# Redesigning a minibinder against a rhodanese domain

The starting design was an 81-residue helical minibinder, and its target was a rhodanese domain-containing protein from Dipodascaceae.

Target sequence: MASPEIVNWIQSTPEPSVKPSEKDYLEPSAVAELIRRSPKDIAIIDLRKNDFVGGKIKGAFNIPAQSIYHSVDDLYDLFDKAEKKEIIVHCVSSRDRATRTWGWLTDYKNSKGSGPEIFILKGGFNAFKAADGTNDLIDN

Starting design: DEDEDEEEEDQFEQVLKFAIFIVIQMRGEGYSEDFRKEGRKIMNDFFDKYENNGGKGSKDDFREFVDKLAELVKKYKKKNQ

A model of the two together, with the target as the first chain:
Amino acid sequence: MASPEIVNWIQSTPEPSVKPSEKDYLEPSAVAELIRRSPKDIAIIDLRKNDFVGGKIKGAFNIPAQSIYHSVDDLYDLFDKAEKKEIIVHCVSSRDRATRTWGWLTDYKNSKGSGPEIFILKGGFNAFKAADGTNDLIDN
Amino acid sequence: DEDEDEEEEDQFEQVLKFAIFIVIQMRGEGYSEDFRKEGRKIMNDFFDKYENNGGKGSKDDFREFVDKLAELVKKYKKKNQ
Repeated sequence: MASPEIVNWIQSTPEPSVKPSEKDYLEPSAVAELIRRSPKDIAIIDLRKNDFVGGKIKGAFNIPAQSIYHSVDDLYDLFDKAEKKEIIVHCVSSRDRATRTWGWLTDYKNSKGSGPEIFILKGGFNAFKAADGTNDLIDN
Repeated sequence: DEDEDEEEEDQFEQVLKFAIFIVIQMRGEGYSEDFRKEGRKIMNDFFDKYENNGGKGSKDDFREFVDKLAELVKKYKKKNQ
């Protein structure tokens, strides 16, 4: 259930012009494979704030969604210049925070014409933690 | 050598964490356009060099980048006092 803070944030920030489809989601197993085989090629953004508990995915950057809206263009450019090929966003369940952030990043990428692909971790941190074979990819 | 690749990756990750911190600070209320423009220039100069070197950088390059961003933050704090 979204907290009052998240609801106010949704109401106070612009709606992105694009919404993700099924192809924009990565299963936990696909993200785990990217971490193991190509960690330099990816940037994982963990959007949790008050619910940033129970560990984090190895190598993820914790950037609360509430802090990201005004910096999304600069963050995209930073990861692009850092030669990241994929940006993966998630929150606890990847519903509101991850889909809005994905939309803003994708709107910016579309305005530029090129750069990293943007994906959502399907089911968020909860799904990743529950998936088979991911225990060694969680930093507590 | 795998140890050298892991050491450079760890150093680049630290550089990236600091750059992310600066990018977030640039979004805050009360930050000037001059701070944002100077910060972007420092980051662009570094990452253009990093890209031109095939995605590699020396310890001196990483240190110089961090020092330039730290000096920018100090300059802005002085101006606001």

Every structure and binding outcome described here was computed, not measured.

The binder's first helix laid Leu16, Ala19, Ile20, Val23 and Ile24 across a hydrophobic patch formed by target Phe61, Ile63, Leu75, Leu78 and Phe79. On its second helix, Phe47 rested against target Leu78, Lys81 and Ala82, while Arg40 and Asp48 formed salt bridges with target Asp74 and Lys81, respectively. Each new design was built from, and compared with, the best so far, called the template. Mutations always refer to the binder.

## Val23Gly and Arg27Met

With Val23Gly and Arg27Met, the design was predicted to bind far more weakly, and no reliable binding arrangement emerged. Val23 had touched target Asp74 and Leu75, and Arg27, in the following loop, had leaned on target His70 and Ser71. Glycine removes packing surface and tends to destabilize helices, though either mutation could have been responsible.

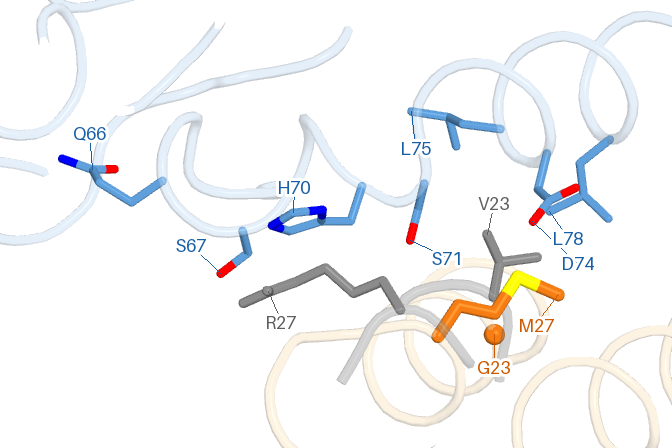
Val23Gly and Arg27Met near target His70, Ser71, Asp74 and Leu75, with old side chains in gray, new ones in orange and target residues in blue. Here and below, any dashes link polar atoms that lie close in one sampled model; only those that persist from model to model count as bonds in the text.

## Val23Ile and Ile24Leu

The pair Val23Ile and Ile24Leu outperformed the template in silico. Ile23 lost valine's backbone hydrogen bond to target Ser71 but reached target Leu78, while Leu24 stayed against target Ile63. Binder Tyr50 also met target Ala82. Fuller coverage of the hydrophobic patch probably helped, and this design became the template.

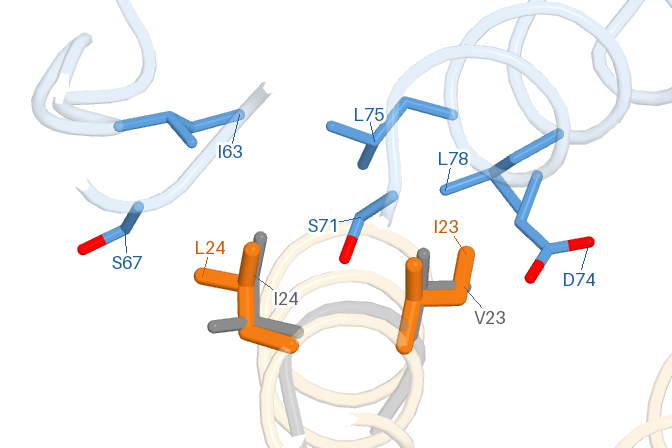
Val23Ile and Ile24Leu beside target Ile63, Asp74, Leu75 and Leu78.

## Phe12Val, Arg40Tyr and Phe62Tyr

Combining Phe12Val, Arg40Tyr and Phe62Tyr left predicted binding about the same, so the template stayed. Tyr40 traded arginine's salt bridge with target Asp74 for a hydrogen bond and packing. Val12 lost hold of target Ala82, but binder Leu16 picked up that residue and target Phe79, perhaps compensating. Position 62, on the third helix, made no lasting contact.

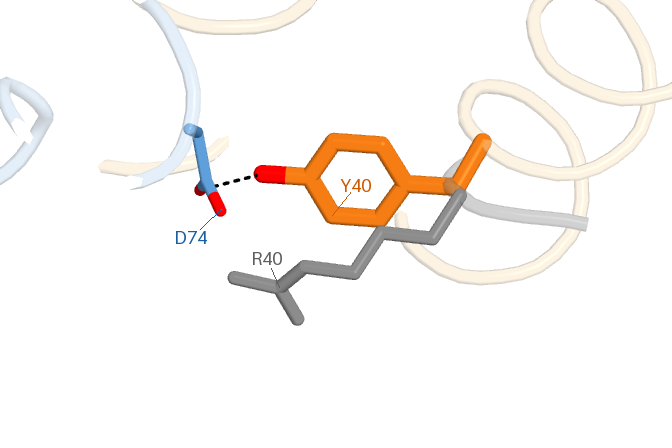
Arg40Tyr next to target Asp74.

## Ile20Ala and Arg27Glu

Ile20Ala with Arg27Glu weakened the modelled interaction. Ile20 had nestled among target Phe61, Ile63, Leu75 and Phe79, whereas alanine only grazed target Leu75 and Leu78. Glu27 also lacked the hydrogen bond that arginine made to the backbone of target His70. A new salt bridge from binder Glu13 to target Lys84 apparently could not offset these losses.

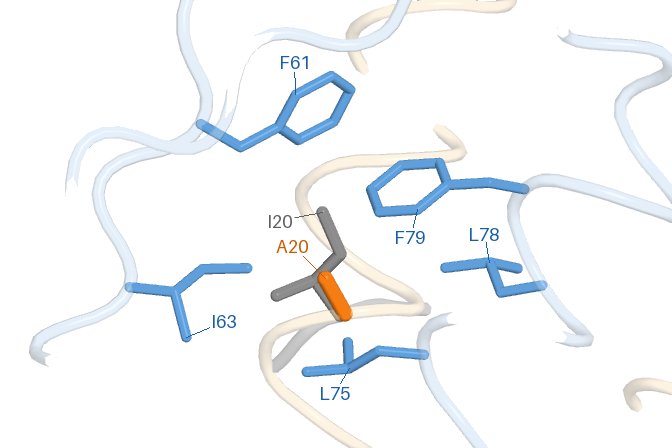
Ile20Ala among target Phe61, Ile63, Leu75, Leu78 and Phe79.

## Lys17Tyr and Ile20Leu

A large predicted loss followed Lys17Tyr and Ile20Leu, with no dependable placement on the target. Both original residues had touched target Phe61. A bulky tyrosine might crowd that spot, and leucine branches differently from isoleucine, but this design could not separate the effects.

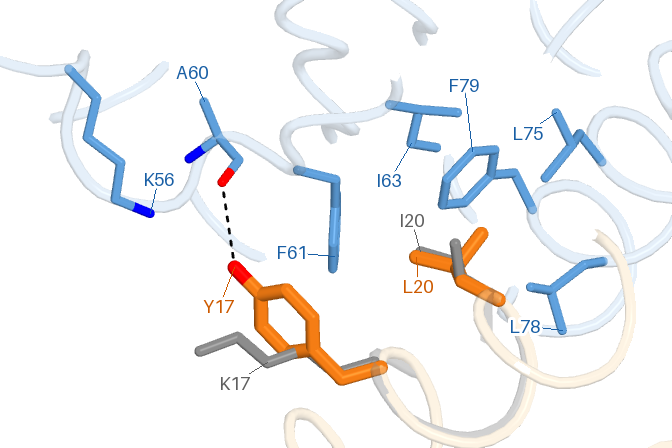
Lys17Tyr and Ile20Leu near target Lys56, Phe61, Ile63 and Leu75.

## Glu13Asp and Glu51Lys

The design carrying Glu13Asp and Glu51Lys was predicted to bind more tightly and became the template. Glu51, on the second helix, had brushed the like-charged target Glu83; lysine packed against it, plausibly relieving repulsion. Position 13 skimmed target Phe61 before and after, and binder Arg27 lost its hydrogen bond to target His70.

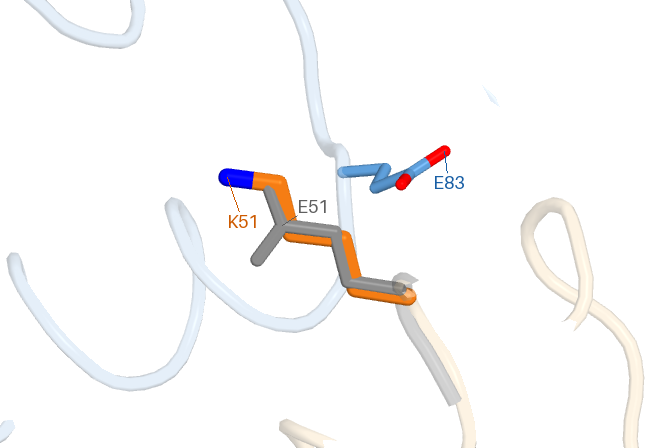
Glu51Lys beside target Glu83.

## Asp34Gly, Arg40Tyr and Phe65His

Together, Asp34Gly, Arg40Tyr and Phe65His underperformed in silico. Tyr40 again replaced the salt bridge to target Asp74 with a hydrogen bond, as in an earlier design that held level. Positions 34 and 65 had no stable target contact, so the cost may have come from disturbing the binder's second and third helices.

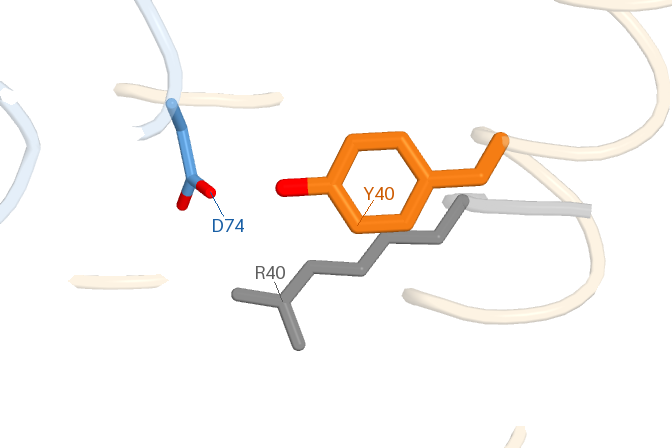
Arg40Tyr facing target Asp74.

## Gly39Leu, Arg40Tyr and Gly54Lys

Gly39Leu, Arg40Tyr and Gly54Lys produced a predicted gain, and all were carried forward. Here Tyr40 hydrogen-bonded to target Asp74 and Asp77 and packed against both and target Lys81. Binder Arg36 took over the salt bridge to target Asp74. Neither Leu39 nor the loop residue Lys54 engaged the target, though leucine may have steadied the second helix. Tyrosine's value seemed to depend on the mutations accompanying it.

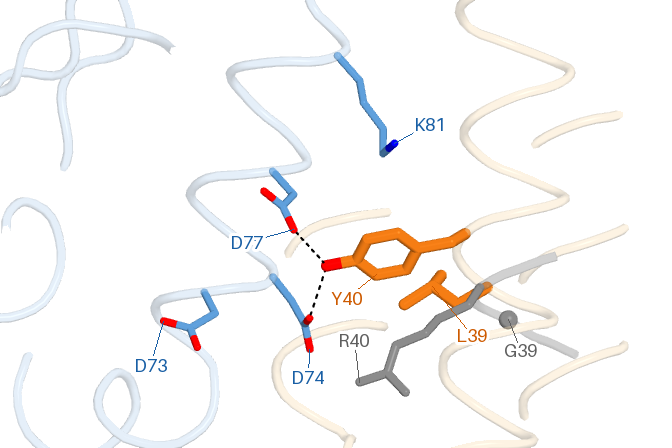
Gly39Leu and Arg40Tyr near target Asp74, Asp77 and Lys81.

## Leu16Phe and Phe47Val

The modelled interaction became much weaker with Leu16Phe and Phe47Val, and the binder found no convincing position. Leu16 and Phe47 had converged from different helices on target Leu78 and Ala82. Enlarging one and shrinking the other preserved their hydrophobic character but probably spoiled the fit.

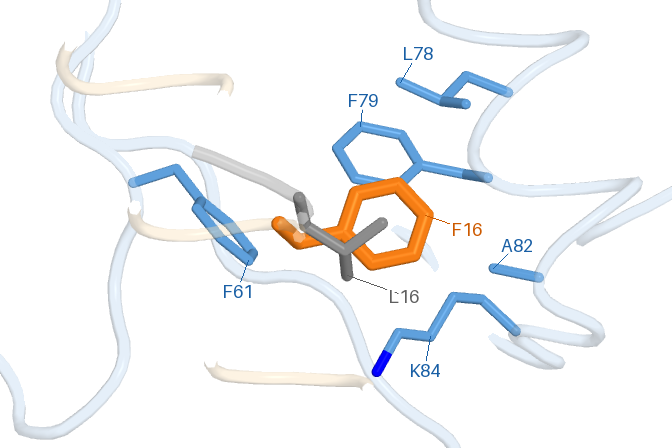
Leu16Phe near target Phe61, Leu78 and Ala82.

## Ile23Tyr and Asn44Asp

Ile23Tyr plus Asn44Asp fell far short of the template in silico, yielding no trustworthy complex. Tyrosine may have been too large for Ile23's place against target Asp74, Leu75 and Leu78. Binder Asn44 had hydrogen-bonded to target Lys81; aspartate could pair with lysine, but would also add negative charge near an acidic surface.

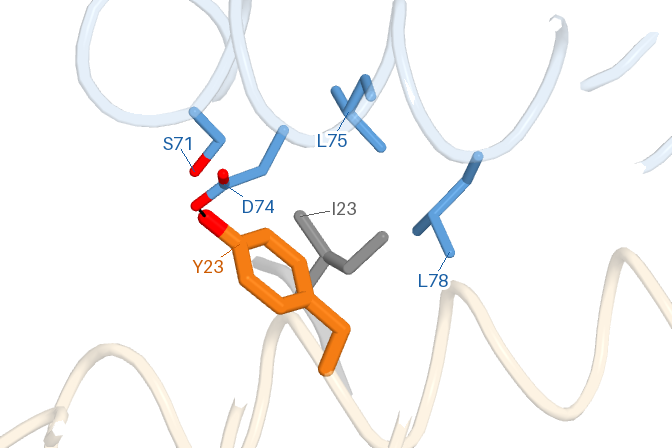
Ile23Tyr against target Asp74, Leu75 and Leu78.

## Phe12Met and Ile20Leu

Phe12Met and Ile20Leu made little difference to predicted binding and were not kept. Leu20 retained isoleucine's partners and added target Leu78, which binder Ile23 released. Met12 lost contact with target Ala82. Since leucine was tolerated here, Lys17Tyr was the likelier culprit in the earlier pairing.

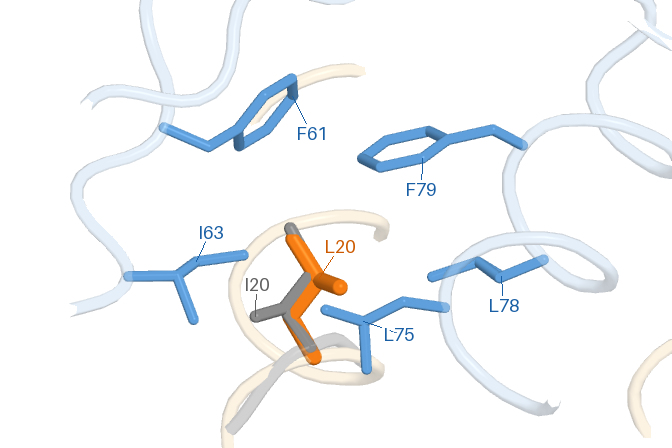
Ile20Leu among target Phe61, Ile63, Leu75, Leu78 and Phe79.

## Leu16Lys and Tyr40Asn

Predicted binding dropped sharply with Leu16Lys and Tyr40Asn, leaving the binder's placement uncertain. Lysine brought a charge where leucine had covered target Phe61, Leu78 and Ala82. Asparagine was probably too short to reproduce tyrosine's bonds to target Asp74 and Asp77.

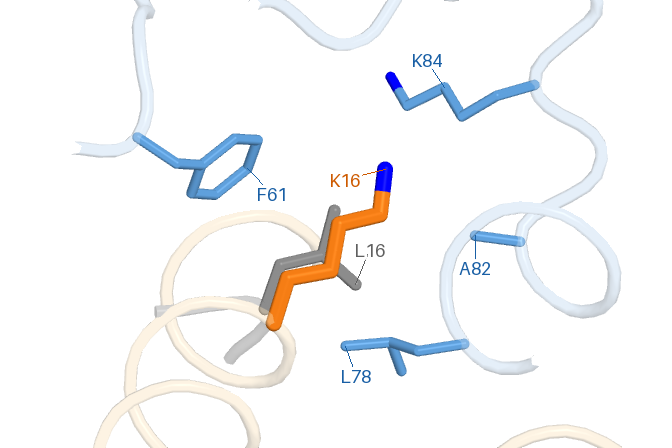
Leu16Lys near target Phe61, Leu78 and Ala82.

## Leu16His and Lys17Gln

Leu16His and Lys17Gln also brought a large predicted loss, without a credible bound structure. Glutamine removed a positive charge near target Lys56, which should have been harmless. Suspicion therefore fell on the polar histidine ring replacing leucine on the hydrophobic patch.

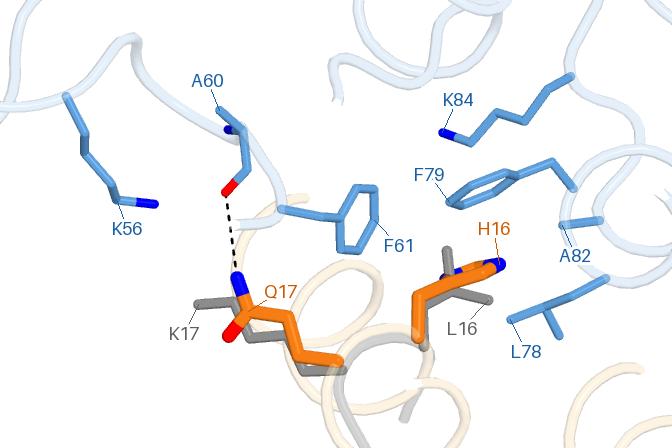
Leu16His and Lys17Gln near target Lys56, Phe61 and Leu78.

## Lys17Glu and Met26Leu

With Lys17Glu and Met26Leu, the modelled interaction grew stronger, making this the new template. Glu17 still rested on target Phe61 but no longer placed a like charge beside target Lys56. That relief was a plausible cause, although a contribution from Leu26, a loop residue without steady target contact, could not be excluded.

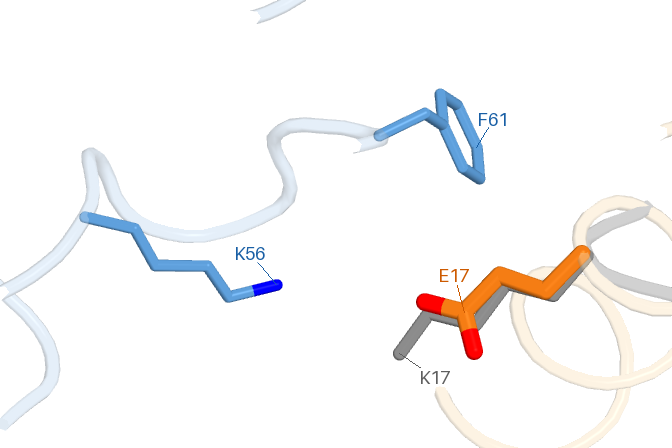
Lys17Glu beside target Lys56 and Phe61.

## Leu16Ala, Asn44Asp and Lys77Arg

The combination of Leu16Ala, Asn44Asp and Lys77Arg was predicted to bind much more weakly and gave no reliable arrangement. Alanine removed most of a side chain that had covered the hydrophobic patch, and aspartate altered a hydrogen-bond partner of target Lys81. Binder Lys77, on the third helix, had not engaged the target.

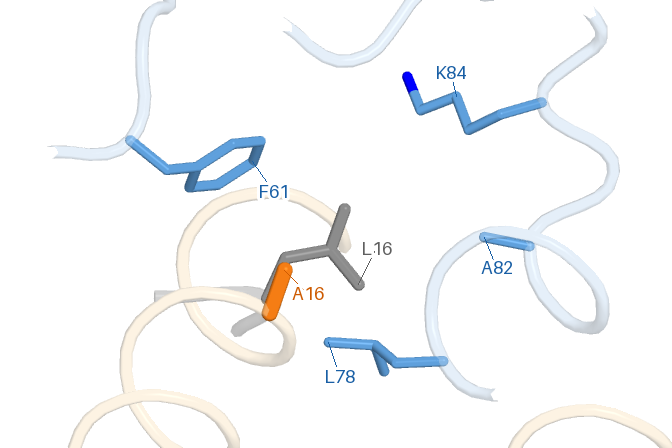
Leu16Ala near target Phe61, Leu78 and Ala82.

## Phe12Val and Leu16Ala

Phe12Val with Leu16Ala underperformed by a wide margin in silico. Val12 still touched target Ala82, but Ala16 kept only target Phe61, losing target Leu78 and Ala82. Binder Asp13 gained a salt bridge to target Lys84, while binder Arg36 lost one to target Asp77. Because Phe12Val had been tolerated before, the gap at position 16 was the likelier cause.

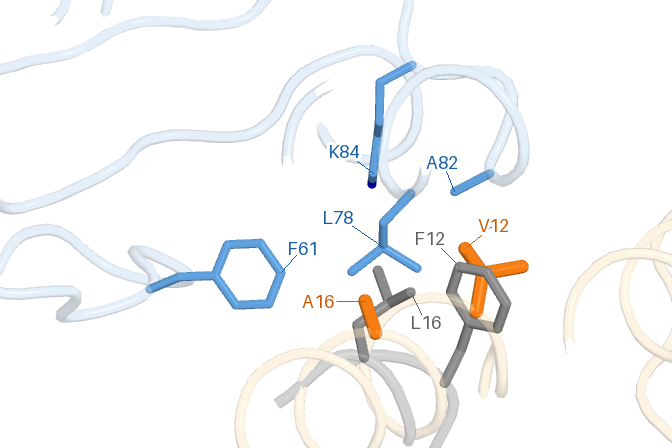
Phe12Val and Leu16Ala near target Phe61, Leu78, Ala82 and Lys84.

## Ala19Trp and Tyr40Met

Ala19Trp and Tyr40Met greatly weakened the modelled interaction. Met40 touched only target Asp74 and had no hydroxyl to make tyrosine's hydrogen bonds. Trp19 met target Leu78 as alanine had, but its bulk may have shifted the helices: binder Leu16 left target Ala82, and binder Asn44 lost its hydrogen bond to target Lys81, which paired with binder Asp48.

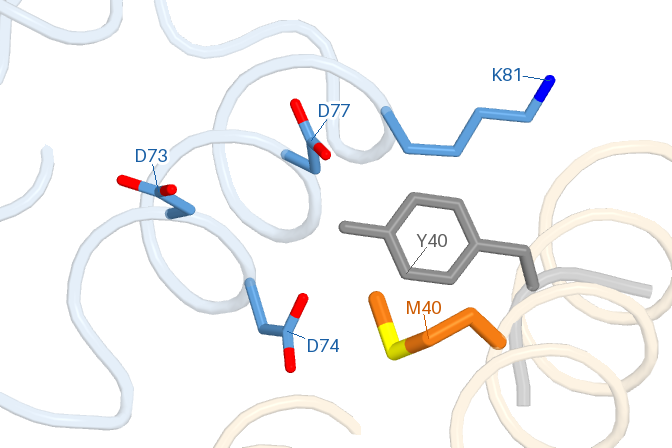
Tyr40Met beside target Asp74, Asp77 and Lys81.

## Ile22Ala, Lys41Ala and Glu64Lys

Predicted binding was essentially unchanged by Ile22Ala, Lys41Ala and Glu64Lys, and the template was retained. These positions, one on each helix, had no persistent target contact before or after, which probably explained the tolerance.

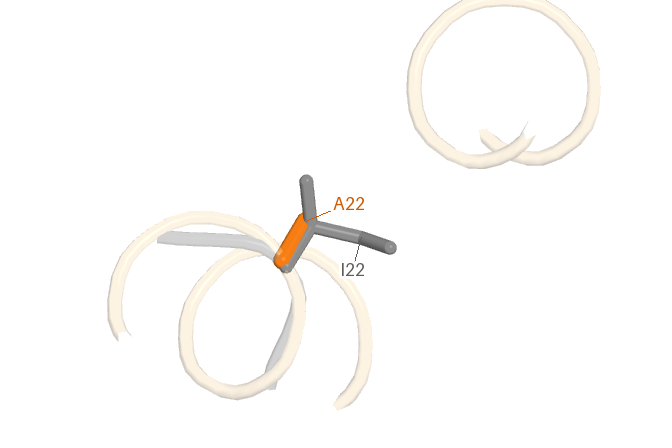
Ile22Ala, with no target residue close enough to be drawn.

## Leu16Ala and Ser32Gly

Leu16Ala paired with Ser32Gly caused a steep predicted loss, and no well-defined complex formed. The loop residue Ser32 had not held the target, pointing again to the missing leucine against target Phe61, Leu78 and Ala82, although a looser loop might have contributed.

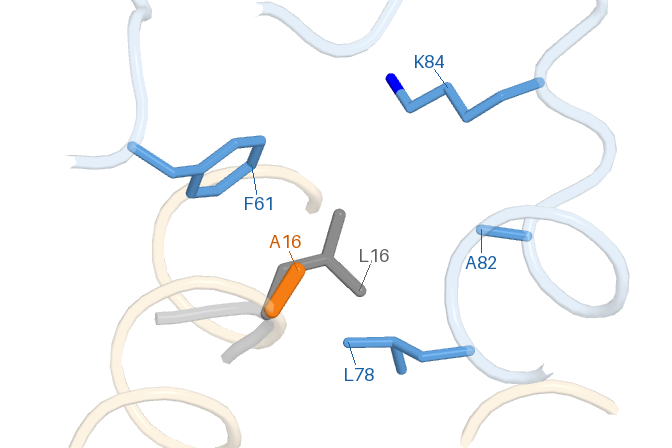
Leu16Ala facing target Phe61, Leu78 and Ala82.

## The final design

The best design overall was the template established by Lys17Glu and Met26Leu. It also carried Glu13Asp, Val23Ile, Ile24Leu, Gly39Leu, Arg40Tyr, Glu51Lys and Gly54Lys. It far outperformed the starting design in silico, with a confidently predicted interface.

Final sequence: DEDEDEEEEDQFDQVLEFAIFIILQLRGEGYSEDFRKELYKIMNDFFDKYKNNKGKGSKDDFREFVDKLAELVKKYKKKNQ

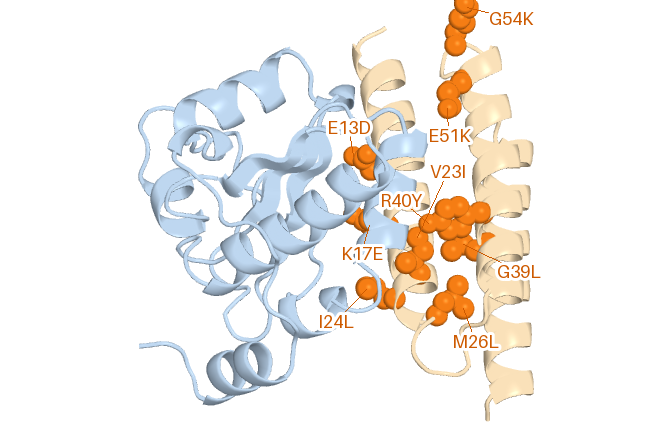
The final complex, with the target in pale blue, the binder in pale orange and side chains that differ from the start as orange spheres.

## What this target wants

The predictions favored medium-sized aliphatic side chains on the target's hydrophobic patch: leucine at binder position 16, isoleucine or leucine at 20, isoleucine at 23 and leucine at 24. Binder Ala19, Met43 and Phe47 completed the cover over target Leu78. Every design that replaced Leu16 suffered a large predicted loss, although none changed it alone. Binder position 12 was more forgiving.

Around the patch, the predictions favored complementary polar groups. Target Asp74 and Asp77 were met by binder Arg36 and Tyr40, with binder Tyr31 also bonding to Asp74. Binder Asn44 hydrogen-bonded to target Lys81, and binder Arg27 to the backbone of target Ser67. Glutamate suited binder position 17, near target Lys56, and lysine suited position 51, beside target Glu83.

The modelled results argued against shrinking binder positions 16, 20, 23 or 47, putting polar groups at 16, or introducing large rings at 16, 17, 19 or 23. They also disfavored like charges across the interface, aspartate at 44, and replacing Tyr40 with asparagine or methionine. Because mutations always came in groups, these preferences remained inferences about the individual positions.